Student: The target is 2-amino-4-hydroxy-6-hydroxymethyldihydropteridine diphosphokinase from an Anaerolineae bacterium.

Target sequence: MPHVYLSLGSNHNAAANLRAGVRLIGAIADVRAASTVYESPPVGGAEGAPYLNAALLIDTDLSREALKAQLVQIEDACGRIRRDAAGRKSSVVSLDLDIIVYDADPPHVDLARYAHVAVPLAEIAPDLTPPGESKPLRIVAQRFANSSLIPRDDIDLLLPPPLTS

Starting binder: MAREFVREMLADFEQLLATAPDDEALRAGLSSQLIKTYVEVERNPEYREAVIAALREALRRYAGYPDFQRRVARLLREVERA

Tutor: All the structures and binding outcomes here are computed predictions, with nothing measured.

Student: What's the predicted effect of the binder swap Tyr38Gln on binding?

Tutor: Neutral. Tyr38, on the binder's second helix, hydrogen-bonds to target Arg23 and rests against target Leu24. Glutamine keeps only the Leu24 contact, but binder Val39 now meets Leu24 too, and binder Arg43 bonds to the backbone of target Ala77. Those gains may offset the loss. The starting design remains the incumbent.

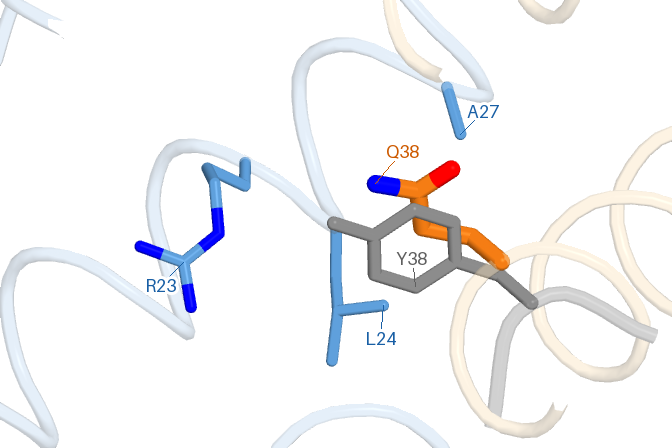
Tyr38Gln beside target Arg23, Leu24 and Ala27, with the old side chain gray, the new one orange and target residues blue. Throughout, dashed lines are the polar contacts of just the one model drawn; the text counts only contacts that most of the models share.

Student: Predict the consequence of Glu24Tyr for target engagement.

Tutor: Probably much weaker engagement. Binder Glu24, early in the second helix, hydrogen-bonds to target Ser63. With tyrosine, the binder has no reliable placement on the target. A bulky ring may be a poor substitute for a flexible carboxylate arm here, and Glu24 stays.

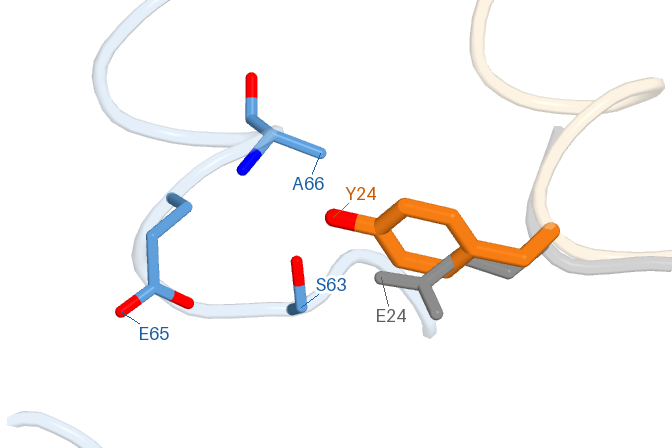
Glu24Tyr, laid onto the earlier pose, near target Ser63, Glu65 and Ala66.

Student: Consider Val39Ile, Arg71Gln and Ala82Met together. Do they raise, lower or preserve predicted binding?

Tutor: They raise it, and all three enter the incumbent. Binder Val39 only grazes target Leu24 and Ala77, whereas the larger isoleucine settles against both, plausibly improving the hydrophobic fit. On the binder's fourth helix, Gln71 gives up arginine's salt bridge to target Asp61, while Met82, at the chain's end, makes no lasting contact. Binder Arg27 also trades its salt bridge with Asp61 for a bond to that residue's backbone, and binder Ser31 reaches target Leu62. No single swap can take the credit.

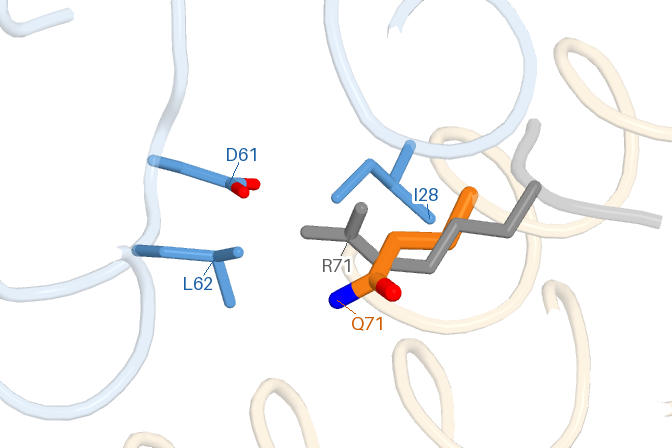
Arg71Gln with target Ile28, Asp61 and Leu62.

Student: Tell me whether Asp67Glu leaves predicted binding better or worse than the incumbent's.

Tutor: Worse, so Asp67 stays. This residue on the binder's fourth helix lies near target Asp61, an awkward pairing of negative charges. Glutamate preserves that pairing. Its longer reach might increase the repulsion, but the contacts show no clear difference.

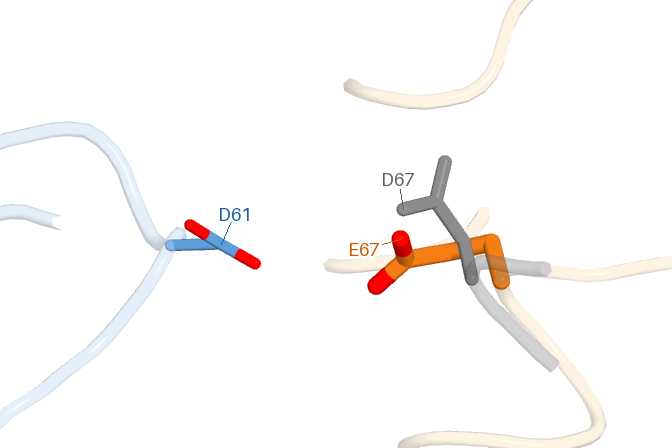
Asp67Glu near target Asp61.

Student: Can Arg74His be regarded as beneficial for engagement?

Tutor: Yes, it is predicted to help, and it joins the incumbent. Arg74, on the binder's fourth helix, lies across target Ala27, Ile28 and Ala29, bonding to the Ile28 backbone and forming a salt bridge with target Asp30. Histidine instead hydrogen-bonds to the backbones of target Gly26 and Ala29 and to Asp30, while touching Ala27, Ile28 and Asp30. A compact ring that can donate and accept hydrogen bonds seems to suit this exposed backbone at a helix end. Elsewhere, binder Ser31 gains a bond to target Gln70, and binder Glu78 loses touch with target Ala27.

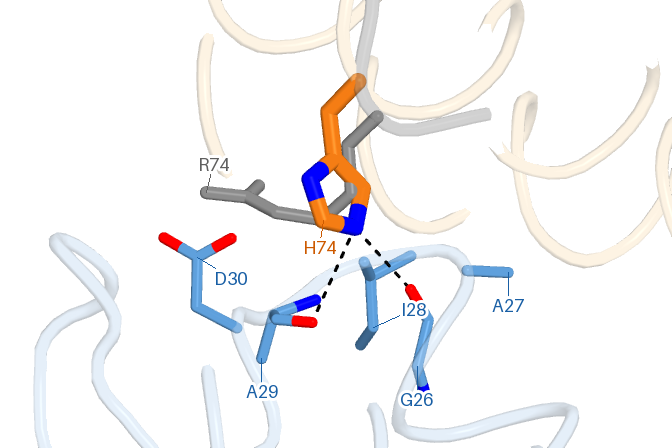
Arg74His against the target stretch from Gly26 to Asp30.

Student: A basic question, but what do Leu34Gln and Glu78Asp do to affinity?

Tutor: They sharply reduce predicted affinity, and both are dropped. Binder Leu34, midway along the second helix, only brushes target Ile28. Glutamine makes fuller contact and bonds to the backbone of target Ala27. However, the shorter binder Asp78 slips back from target Gly26, binder Arg27 loses its hold on target Asp61, and binder Ser31 loses its bond to target Gln70. A new hydrogen bond can evidently come with a poorer fit overall, though either swap could be responsible.

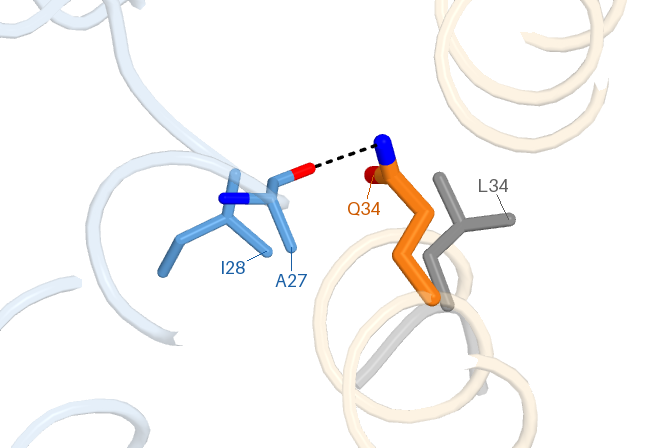
Leu34Gln beside target Ala27 and Ile28.

Student: What's the predicted effect of Leu34Phe alone?

Tutor: Negative, and strongly so. Leucine's light contact with target Ile28 might suggest room to spare, yet phenylalanine leaves the complex without a dependable arrangement. Binder Leu34 is retained, perhaps because its shape supports the binder's own helices or the fit of its neighbors.

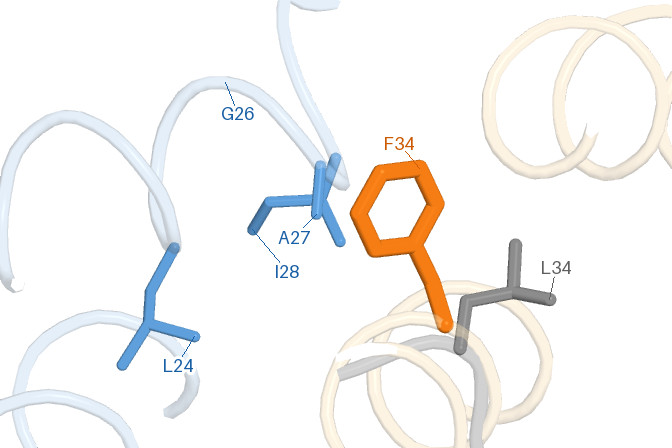
Leu34Phe, superimposed on the earlier pose, near target Leu24, Gly26, Ala27 and Ile28.

Student: What would you predict for engagement with Asp23Leu?

Tutor: Probably weaker engagement, so the swap is rejected. Neither residue at binder position 23 keeps in contact with the target. Even so, binder Arg27 loses its bond to target Asp61, binder Ser32 its backbone bond to target Gln73, and binder His74 its contact with target Ile28. Aspartate often stabilizes the start of a helix, so the effect may pass through the binder's second helix.

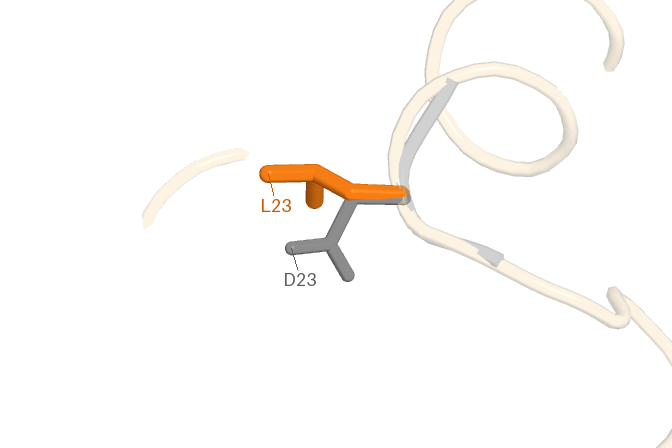
Asp23Leu, with no target residue close enough to be drawn.

Student: Consider Glu24Asp, Arg70Tyr and His74Arg. Is predicted binding raised, lowered or preserved?

Tutor: Lowered a great deal, and the incumbent stands. Binder Asp24 no longer reaches target Ser63. Binder Tyr70 abandons arginine's salt bridge with target Asp61, instead touching target Met1 and bonding to target Asp30. Binder Arg74 restores a salt bridge to Asp30 but forfeits histidine's bonds to the target's Gly26 and Ala29 backbones. Binder Arg27 also loses its bond to Asp61. The fifth round suggests that reverting to arginine contributes, but the shares are unknown.

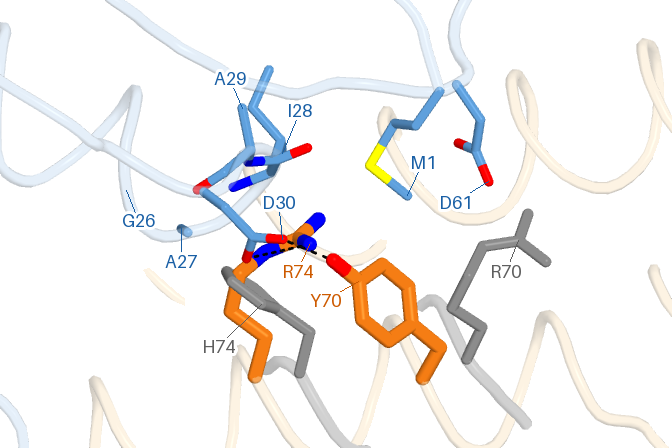
His74Arg and Arg70Tyr with target Met1, Gly26 through Asp30, and Asp61.

Student: Do Tyr38Arg and Ile39Met leave the binder better or worse off?

Tutor: Far worse in predicted binding, and neither is kept. In the incumbent, binder Tyr38 covers target Arg23, Leu24 and Ala27, and binder Ile39 adjoins Leu24. The variant has no trustworthy docking position. Arginine would bring a positive charge near Arg23, and methionine is floppier than isoleucine; either might disturb this patch.

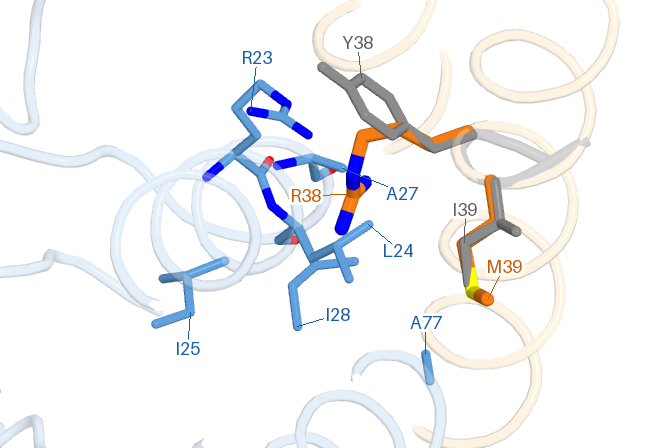
Tyr38Arg and Ile39Met, laid onto the earlier pose, near target Arg23, Leu24, Ala27 and Ala77.

Student: Can Arg27Asp with Tyr38Val be regarded as beneficial?

Tutor: No, the pair is predicted to be highly detrimental and is discarded. Again the binder's placement is uncertain. Binder Arg27 lies against target Asp61 and bonds to its backbone, so aspartate would set acid against acid. Valine would probably cover less of target Arg23, Leu24 and Ala27 than binder Tyr38 does. Tyrosine itself cannot take all the credit for that patch, since glutamine was tolerated in the starting design.

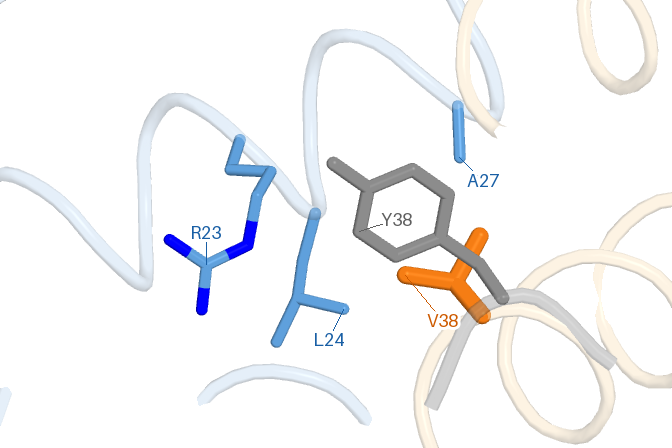
Tyr38Val with target Arg23, Leu24 and Ala27.

Student: And what does Lys36Phe do to affinity?

Tutor: It reduces predicted affinity greatly, so Lys36 stays. At this position on the binder's second helix, lysine and phenylalanine both just skim target Gln73. The contacts don't explain the drop.

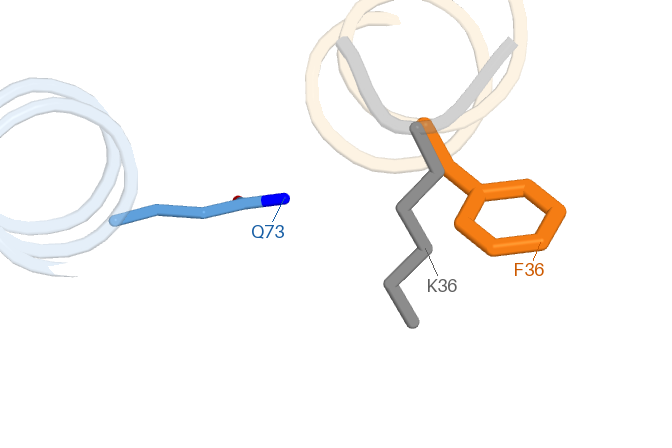
Lys36Phe near target Gln73.

Student: What's the expected effect of Glu78Tyr?

Tutor: Positive, and it becomes part of the incumbent. Glu78, late in the binder's fourth helix, touches only target Gly26. Tyrosine spreads across target Arg23, Gly26 and Ala27 and hydrogen-bonds to the Arg23 backbone. The small glycine and alanine probably leave a shallow surface that suits a flat ring. Binder Leu75 also gains contact with Ala27, although binder His74 loses it and binder Ser31 loses its bond to target Gln70.

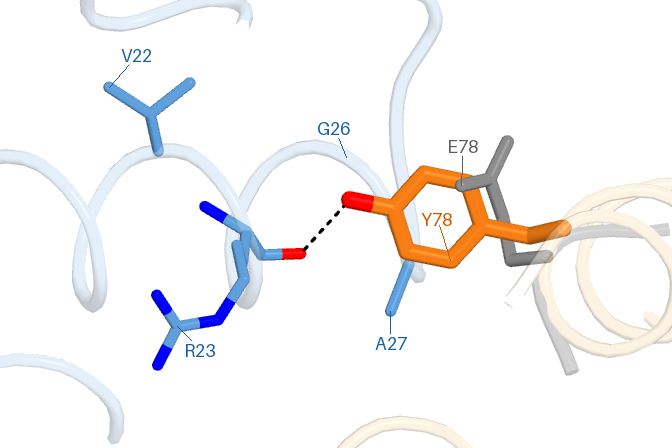
Glu78Tyr beside target Val22, Arg23, Gly26 and Ala27.

Student: Predict the consequence of Glu24Asp plus Tyr78Arg.

Tutor: Probably weaker engagement, and both are set aside. Binder Asp24 again falls short of target Ser63. Binder Arg78 bonds to the backbones of target Arg23 and Gly26, but of tyrosine's broad footprint it keeps only Gly26. Target Ala27 loses binder Leu75 while regaining binder His74. The lost ring coverage and the lost Ser63 bond are both plausible causes.

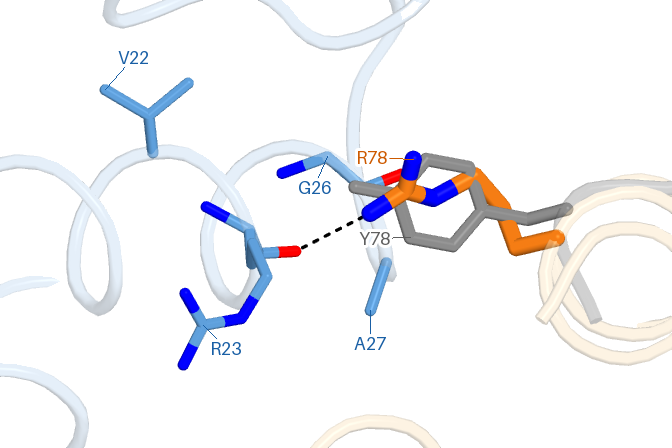
Tyr78Arg with target Val22, Arg23, Gly26 and Ala27.

Student: Consider Glu24Arg. Does it raise, lower or preserve binding?

Tutor: It lowers predicted binding severely, leaving no convincing arrangement of the complex. Arginine is long enough, but it reverses the charge and cannot accept a hydrogen bond from target Ser63 as glutamate can. Together with the tyrosine and aspartate variants, this suggests that binder position 24 needs both glutamate's reach and its carboxylate. Glu24 remains.

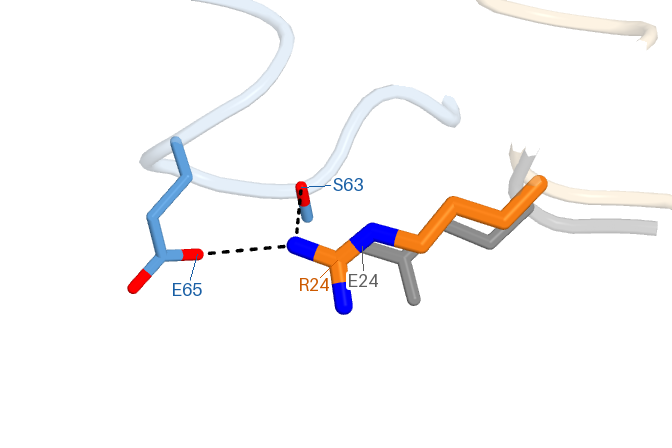
Glu24Arg near target Ser63 and Glu65.

Student: Tell me whether Glu24Met, Ile35Ala and Tyr78Asn leave binding better or worse than the incumbent's.

Tutor: Much worse, by prediction, with no secure placement, so none is carried forward. Methionine removes the carboxylate that bonds to target Ser63, and asparagine removes the ring over target Arg23, Gly26 and Ala27. Binder Ile35, central to the second helix, nestles among target Ile28, Gln70, Gln73 and Ile74, where alanine would likely leave a hollow. The three effects can't be separated.

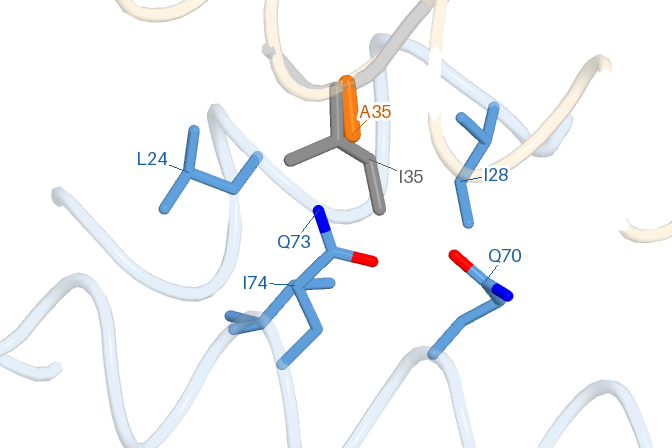
Ile35Ala, placed on the earlier pose, among target Leu24, Ile28, Gln70, Gln73 and Ile74.

Student: Can Ser32Leu be regarded as beneficial for engagement?

Tutor: No, it is expected to be very detrimental, and Ser32 stays. This serine on the binder's second helix bonds through its backbone to target Gln70 and Gln73, and through its side chain to Gln73. Leucine merely leans on Gln73, and binder Ile35 loses contact with both glutamines. Its bulk may push the helices apart, and a new contact between binder Arg81 and target Pro162 does not compensate.

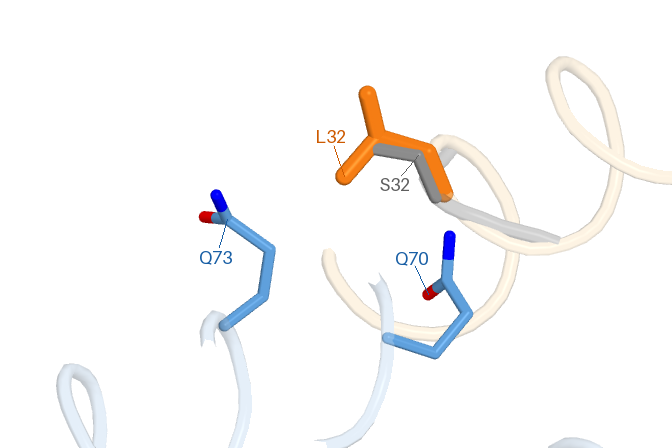
Ser32Leu beside target Gln70 and Gln73.

Student: What do Met1Gly and Ser31Ala do to affinity?

Tutor: They raise predicted affinity, and both are kept. The binder's first residue makes no lasting target contact in either form. Binder Ser31 sits against target Leu62 and Gln70, with no hydrogen bond in the incumbent. Alanine keeps both contacts and adds target Ile28. A methyl group plausibly suits this largely hydrophobic spot better than an unpaired hydroxyl, though the swaps are not tested apart.

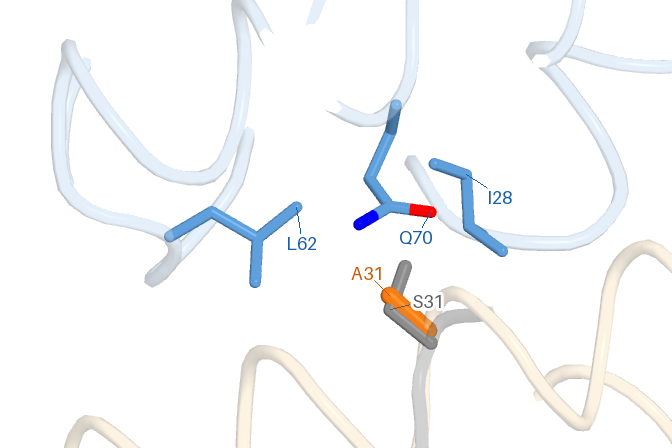
Ser31Ala with target Ile28, Leu62 and Gln70.

Student: Where does that leave the design?

Tutor: This incumbent is the best overall, with a confidently modelled interface and far better predicted binding than the start. It carries Met1Gly, Ser31Ala, Val39Ile, Arg71Gln, Arg74His, Glu78Tyr and Ala82Met.

Its sequence: GAREFVREMLADFEQLLATAPDDEALRAGLASQLIKTYIEVERNPEYREAVIAALREALRRYAGYPDFQRQVAHLLRYVERM

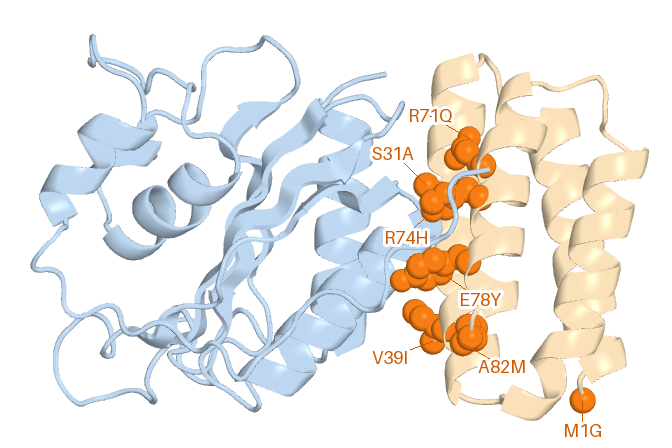
The whole final complex, with the target pale blue, the binder pale orange and the side chains that differ from the start as orange spheres.

Student: So what does this target want from a binder?

Tutor: The predictions favor two helices with closely fitted side chains. On the binder's second helix, they favor a hydrophobic center, with small Ala31 and branched Ile35 around target Ile28, and Tyr38 and Ile39 over target Leu24. Polar contacts flank it: binder Glu24 reaches target Ser63, small binder Ser32 bonds to target Gln70 and Gln73, and binder Arg27 holds the backbone of target Asp61. Binder Glu42 pairs with target Arg23, though it is never varied.

On the binder's fourth helix, they favor His74 against the backbone of target Gly26 and Ala29, and Tyr78 across target Arg23, Gly26 and Ala27, with binder Arg70 offering a positive charge to target Asp61. These histidine and tyrosine gains are the clearest, since each comes from a single swap.

The predictions disfavor replacing binder Glu24, adding bulk at Ser32 or lengthening the acid at Asp67. They also warn against treating binder Asp23, Leu34 and Lys36 as free positions: they touch the target little or not at all, yet a large hydrophobic replacement at each weakens predicted binding.